User: The target is a DUF503 domain-containing protein from Bacillales, and the binder is a nanobody. What chemical problem does the site pose?

Target sequence: MIVYVEVEYQIPDAHSLKEKRAVLQRMITRTKQKFNVSIAEIDHQNVWQRTRLALAVVSSSKPSAEREINNALHFLQSNPAWEQLEVWRDYF

Starting nanobody: QVQLQESGGGLVQAGGSLRLSCVASGRIDSNNIMVWFRQAPGKERKFVAAITSGGTNYAESVKGRFTISRDNAKNTVHLQMNSLKPEDTAVYYCHSFHIGTVEQYWGKGTQVTVSS

Predicted structure:
Amino acid sequence: MIVYVEVEYQIPDAHSLKEKRAVLQRMITRTKQKFNVSIAEIDHQNVWQRTRLALAVVSSSKPSAEREINNALHFLQSNPAWEQLEVWRDYF
Amino acid sequence: QVQLQESGGGLVQAGGSLRLSCVASGRIDSNNIMVWFRQAPGKERKFVAAITSGGTNYAESVKGRFTISRDNAKNTVHLQMNSLKPEDTAVYYCHSFHIGTVEQYWGKGTQVTVSS
């Protein structure tokens, strides 16, 4: 099964696209290194103070997939440079 | 539209090996999760292996015997199946899931039969 999450963040101190992309790329890279998840920016690519990320985990076990994606979300939330606006979750 | 075509199935004796391939006709990138599923007669389709941008994942029953890999230059995903058992007999399906658009595609499957 696939557990799929979209999460939106505000980056209040980003004053250029370069500053936003530095924050974003660092977090995406670290998430890929720490967790077995697929992650990408899917919206607001050219907006300084916003990003929408998609994450997905594939597993034979729903509890295992949920744990991995929740751990990845918890890590993303630990970033002090952004604030979570919304989270949407679905299963495939 | 992405079309997926599996190949490499066949009849093999227990203990043997097969290598499955899945070729995509459209572009697949790091945002495409590529998955192998299998379905034995009269059974539900079951997860076998997945490859994501973050790594690989395997069903417990195939860990250490099966290896998923991808060749982005050829739009191809492979499943190397070693130490095959009669219990691995199934139709094997390639599946693509795009994390940005939630678009999903399935191949038509390839038969793997493992005789004792």

Model: The site is largely a face of beta strands, with hydrophobic side chains among polar groups. A binder has to cover the oily parts while compensating any polar atoms it cuts off from water. All structures and binding effects here are computed, not measured. Numbering is sequential along each chain and follows no antibody scheme.

User: What does mutating the binder's threonine 56 to serine do?

Model: Predicted binding is essentially unchanged. Both CDR2 residues make a backbone hydrogen bond to target Asn36, so threonine's methyl group appears dispensable. The starting nanobody remains the working design, on which each new variant is built.

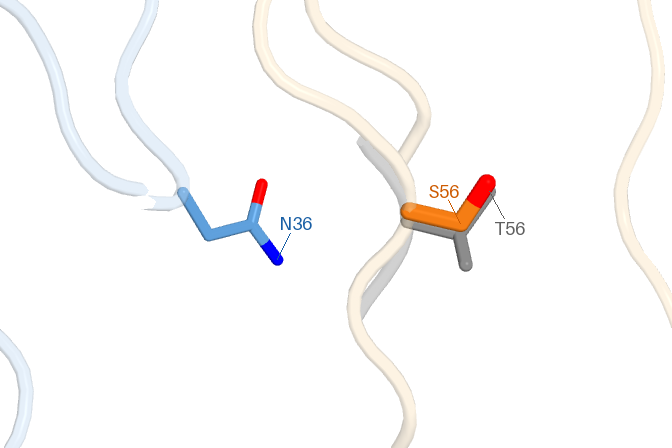
Threonine 56 to serine beside Asn36, with the old side chain gray, the new one orange and target residues blue. Dashes in these pictures mark polar contacts in a single prediction; the text counts only contacts that most of the models share.

User: And glycine 54 to asparagine?

Model: Predicted affinity increases. Gly54, in CDR2, makes a backbone-to-backbone hydrogen bond with target Val37. Asparagine bonds to the backbone of target Lys32, Phe35 and Val37 and rests against Lys32. Its amide can both donate and accept hydrogen bonds, which probably suits this exposed backbone. Asn54 joins the working design.

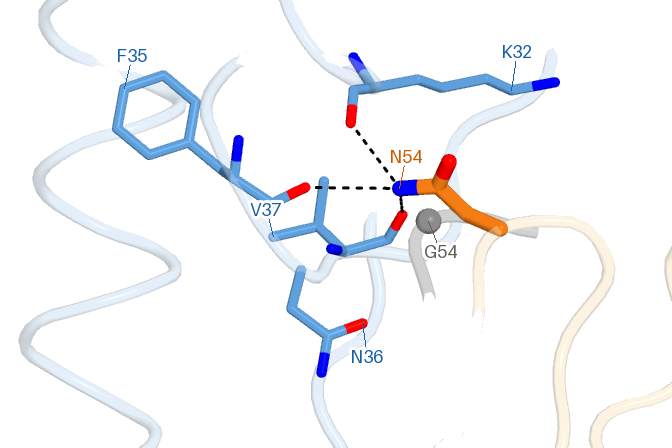
Glycine 54 to asparagine, with target Lys32, Phe35, Asn36 and Val37.

User: What about asparagine 54 to valine?

Model: Predicted binding is weaker. Valine lies against target Lys32 and Val37, but its hydrocarbon side chain cannot replace asparagine's hydrogen bonds, which likely explains the loss. Asn54 stays.

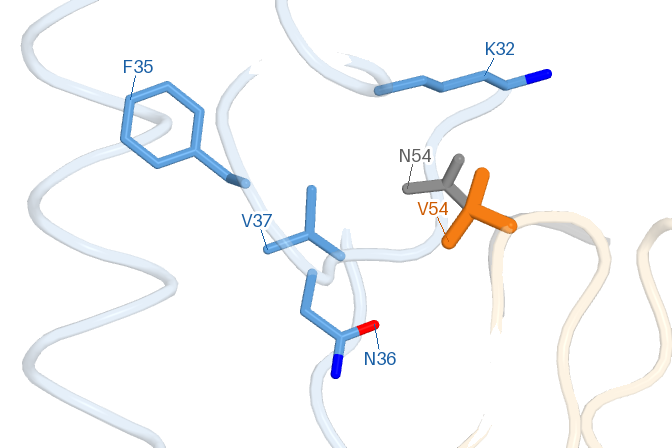
Asparagine 54 to valine, with target Lys32, Phe35, Asn36 and Val37.

User: How does asparagine 31 to tryptophan fare?

Model: It is predicted to be very damaging. Asn31, in CDR1, only grazes target Ala40, whereas tryptophan covers Ala40 and Ile42. However, binder Ile33 loses contact with target Ser38, and binder Asn54 loses its bonds to target Lys32 and Phe35. The bulky ring may gain its contacts by displacing its neighbours. Asn31 is retained.

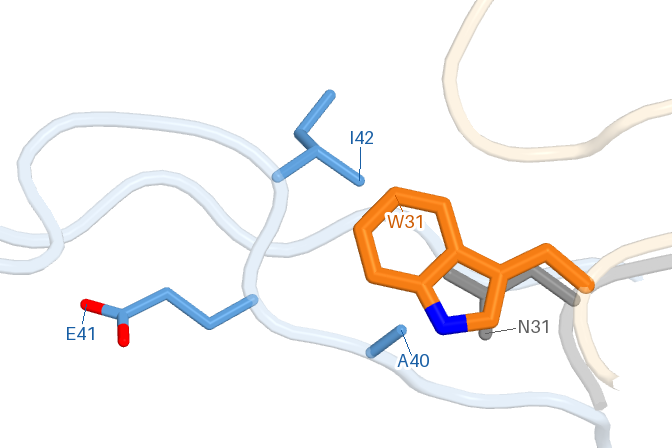
Asparagine 31 to tryptophan, with target Ala40, Glu41 and Ile42.

User: What happens with serine 53 to aspartate?

Model: Predicted binding is stronger. Ser53, in CDR2, scarcely reaches Lys32 on the target's helix, while aspartate forms a salt bridge with it. Pairing opposite charges is the likely benefit, and Asp53 is carried forward.

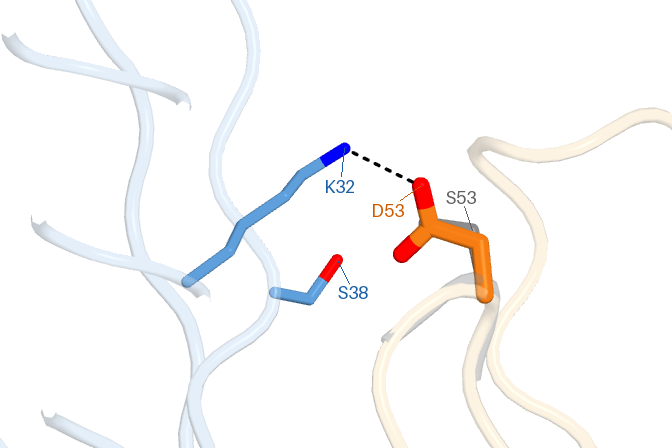
Serine 53 to aspartate, with target Lys32 and Ser38.

User: And asparagine 57 to serine?

Model: Predicted affinity holds about level. Either side chain at this CDR2 position hydrogen-bonds to the backbone of target Val58, so a hydroxyl seems able to stand in for the amide. The working design keeps Asn57.

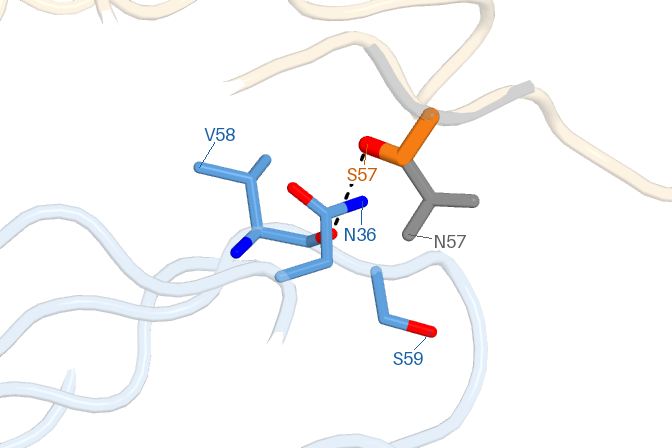
Asparagine 57 to serine, with target Asn36, Val58 and Ser59.

User: What does phenylalanine 97 to tyrosine do?

Model: Predicted affinity decreases sharply. Phe97, in CDR3, sits against target Ile2, Tyr4 and Phe92. An added hydroxyl could be costly to bury in that hydrophobic cluster, but the variant cannot be placed reliably on the target, so this is conjecture. Phe97 stays.

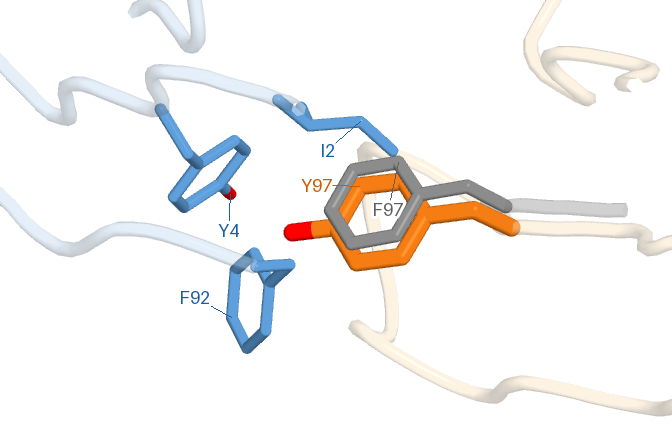
Phenylalanine 97 to tyrosine, with target Ile2, Tyr4 and Phe92.

User: And phenylalanine 97 to valine?

Model: Predicted binding is much weaker. Valine still meets target Ile2 and Phe92 but misses Tyr4. Binder Ile33 also loses target Ser38, and binder Ile99 loses target Ile39. The phenyl ring may therefore help seat the surrounding interface, and it is kept.

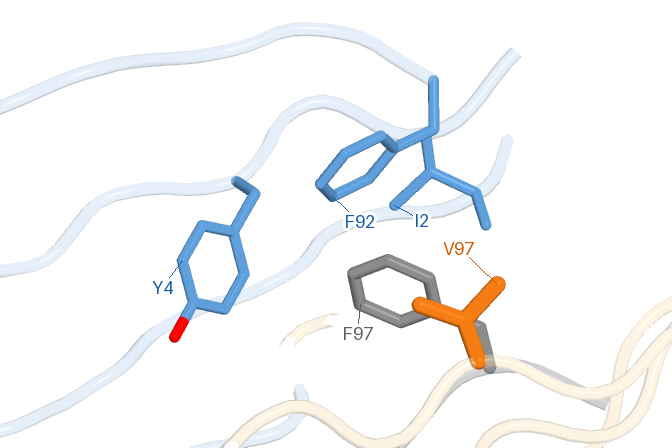
Phenylalanine 97 to valine, with target Ile2, Tyr4 and Phe92.

User: How about asparagine 57 to alanine?

Model: The mutation is predicted to be tolerated, with no clear change. Alanine gives up the hydrogen bond to target Val58 and only brushes that residue, suggesting that the bond adds little overall. The working design is unchanged.

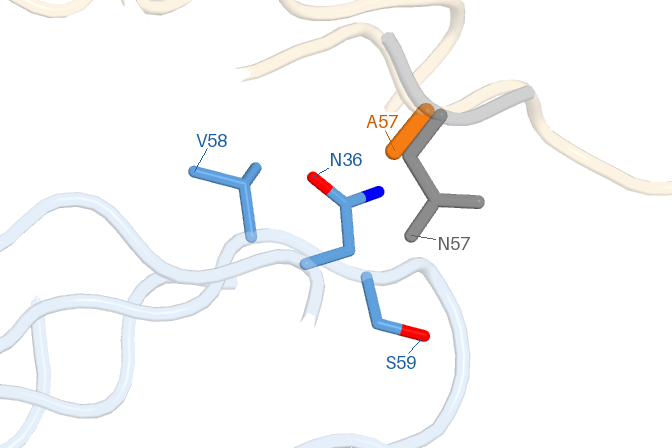
Asparagine 57 to alanine, with target Asn36, Val58 and Ser59.

User: What comes of threonine 56 to proline?

Model: Predicted affinity decreases. The backbone hydrogen bond to target Asn36 disappears, leaving marginal contact. Proline lacks a backbone NH and restricts loop shape, and either feature could explain why it differs from serine here. Thr56 remains.

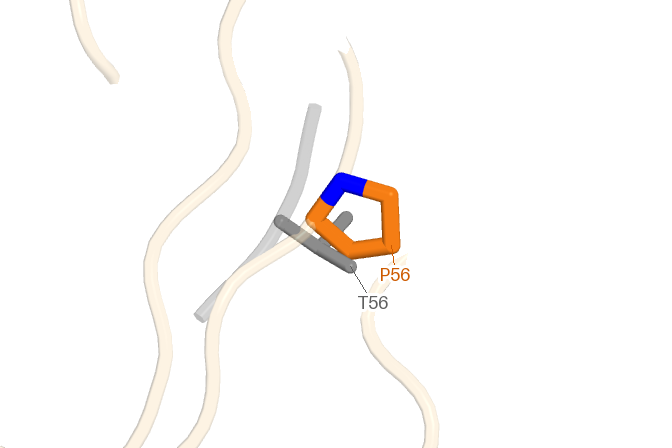
Threonine 56 to proline, with no target residue near enough to be drawn.

User: What if asparagine 57 to serine is paired with valine 102 to isoleucine?

Model: Predicted binding is about the same. Ser57 preserves the bond to the backbone of target Val58. In CDR3, Ile102 leans on target Tyr4 and Phe92 just as valine does, so its extra carbon finds no new partner. Neither mutation is adopted from this variant.

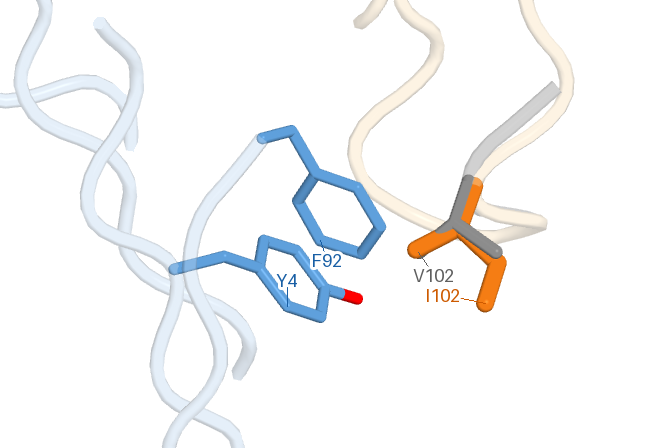
Valine 102 to isoleucine, with target Tyr4 and Phe92.

User: And glycine 100 to aspartate?

Model: This is predicted to be highly damaging. Gly100, in CDR3, makes a backbone hydrogen bond to target Tyr4, whereas aspartate contacts target Ile42 instead. Glycine may permit a backbone shape that aspartate resists, and a carboxylate is a poor partner for a hydrophobic side chain. Gly100 stays.

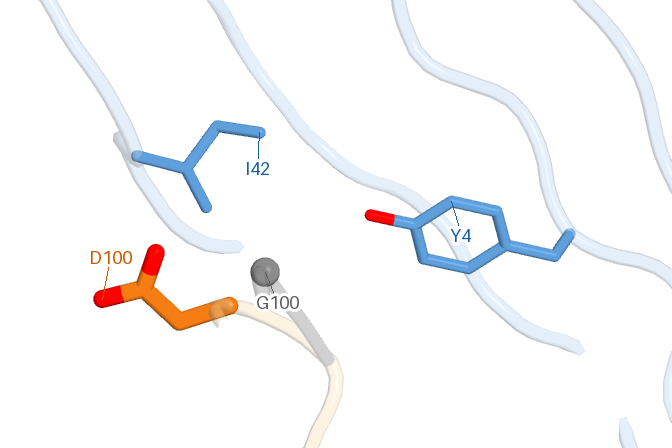
Glycine 100 to aspartate, with target Tyr4 and Ile42.

User: What does asparagine 54 to glycine do now?

Model: Predicted affinity decreases greatly. The bonds to the backbone of target Lys32, Phe35 and Val37 vanish, and glycine merely skims Lys32 and Val37. It does not even recover its original bond to Val37, perhaps because the loop sits differently with Asp53 next door. The working design keeps Asn54.

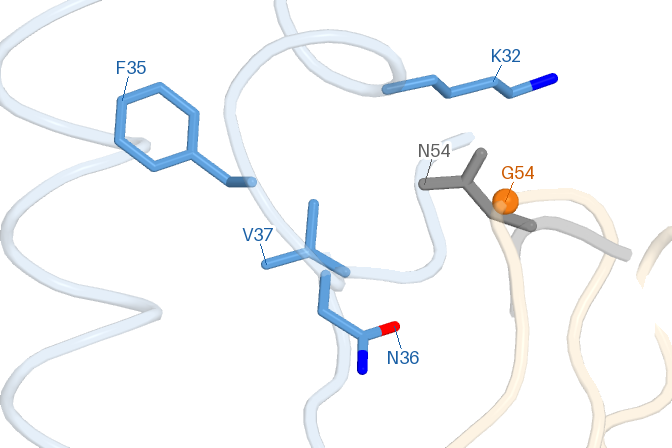
Asparagine 54 to glycine, with target Lys32, Phe35, Asn36 and Val37.

User: How about isoleucine 33 to phenylalanine together with threonine 56 to phenylalanine?

Model: Predicted binding is far weaker. In CDR1, Phe33 keeps isoleucine's contacts with target Ser38 and Val58 and adds target Ala56, while binder Ile99 gains target Ala54, Leu55 and Ala56. But binder Phe56 loses the backbone bond to target Asn36, and binder Thr52 parts from target Ser38. The added bulk may shift CDR2, though neither mutation can be blamed alone. Both are dropped.

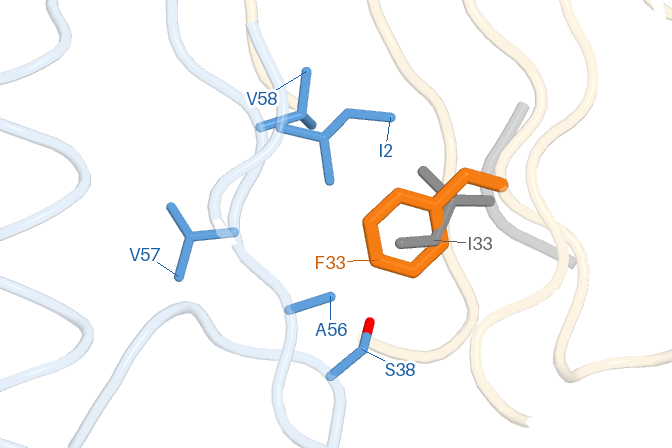
Isoleucine 33 to phenylalanine, with target Ile2, Ser38, Ala56, Val57 and Val58.

User: And threonine 52 to alanine with phenylalanine 97 to tryptophan?

Model: The pair is predicted to be severely damaging. In the working design, Thr52 of CDR2 touches target Ser38, and Phe97 meets target Ile2, Tyr4 and Phe92. The variant has no trustworthy modelled arrangement, so contacts cannot explain the loss or apportion it. Neither mutation is kept.

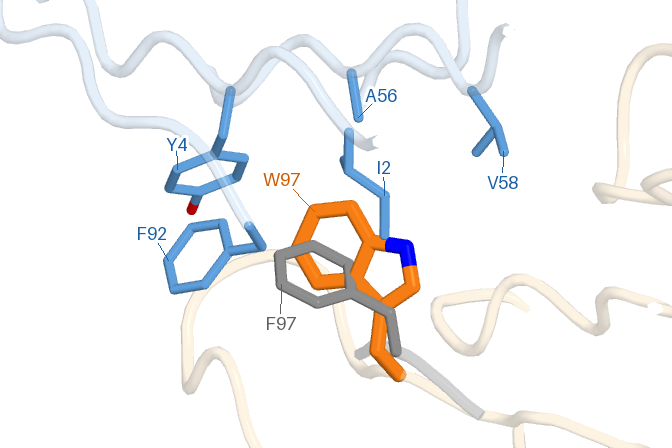
Phenylalanine 97 to tryptophan, with target Ile2, Tyr4, Ala56, Val58 and Phe92.

User: What happens with isoleucine 33 to asparagine?

Model: There is a large decrease in predicted affinity. Isoleucine fits against target Ser38 and Val58, while asparagine hydrogen-bonds to Ser38 and loses Val58. The new bond apparently cannot repay the lost hydrophobic packing. Ile33 remains.

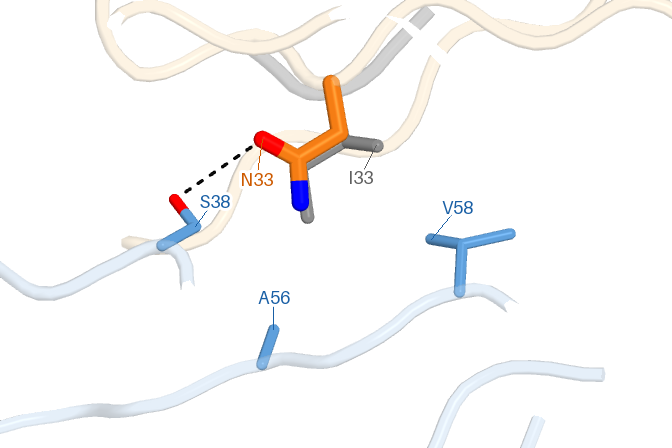
Isoleucine 33 to asparagine, with target Ser38, Ala56 and Val58.

User: What about valine 35 to leucine with asparagine 57 to serine?

Model: The combination is predicted to be advantageous. Val35, in CDR1, contacts target Val58, and the longer leucine reaches target Ile2 as well. Ser57 retains the bond to the backbone of Val58 and now also nestles against that residue. Since serine alone makes little difference, leucine's reach is the likelier cause, although the two may cooperate. Both enter the working design.

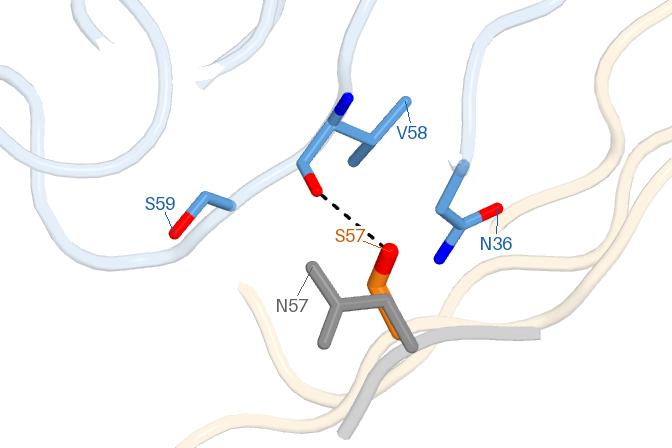
Asparagine 57 to serine, with target Asn36, Val58 and Ser59.

User: And alanine 59 to glycine?

Model: Predicted affinity hardly moves. Both residues at this CDR2 position make only glancing contact with target Ser60, so the methyl group seems to matter little. Binder Ala59 stays.

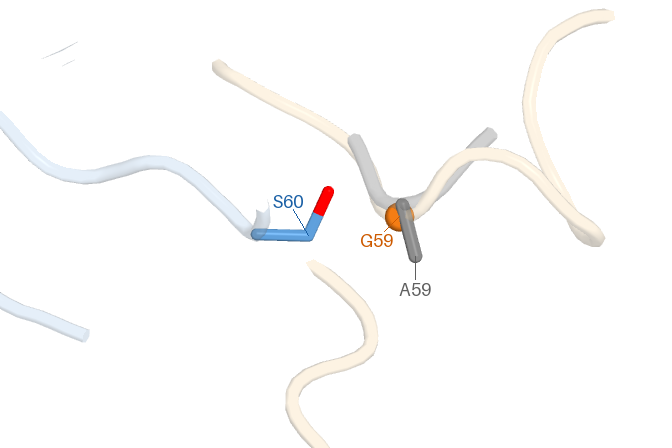
Alanine 59 to glycine, with target Ser60.

User: Which design comes out best overall?

Model: It is the one combining valine 35 to leucine, serine 53 to aspartate, glycine 54 to asparagine and asparagine 57 to serine. Its predicted binding is much stronger than the starting nanobody's, and its interface is modelled with confidence.

Final sequence: QVQLQESGGGLVQAGGSLRLSCVASGRIDSNNIMLWFRQAPGKERKFVAAITDNGTSYAESVKGRFTISRDNAKNTVHLQMNSLKPEDTAVYYCHSFHIGTVEQYWGKGTQVTVSS

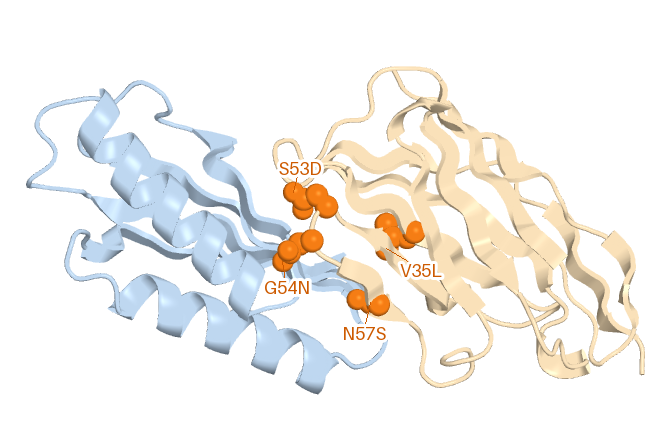
The whole final complex, with the target pale blue, the binder pale orange and side chains that differ from the start as orange spheres.

User: So what does this target want from a binder?

Model: The predictions favor closely fitted hydrophobic side chains across the strands. Binder Phe97 meets target Ile2, Tyr4 and Phe92, while binder Ile33 and Leu35 cover target Val58, with leucine extending to Ile2. Binder Phe47, Ala50, Thr52 and Ile99 add packing, although no variant isolates their contributions.

Beside that patch, they favor specific polar partners: a negative charge at binder position 53 for target Lys32, and an amide at 54 for the backbone of target Lys32, Phe35 and Val37. Threonine or serine at binder position 56 and glycine at 100 are also favored, probably for their backbone hydrogen bonds. The binder has more latitude at 57, 59 and 102, at least for modest substitutions.

The predictions argue against resizing Phe97 or adding a hydroxyl to it, making position 33 polar, or removing the amide at 54. They also disfavor tryptophan at 31, proline at 56, aspartate at 100 and paired phenylalanines at 33 and 56. Extra contact appears worthwhile only when the existing packing and hydrogen bonds survive it.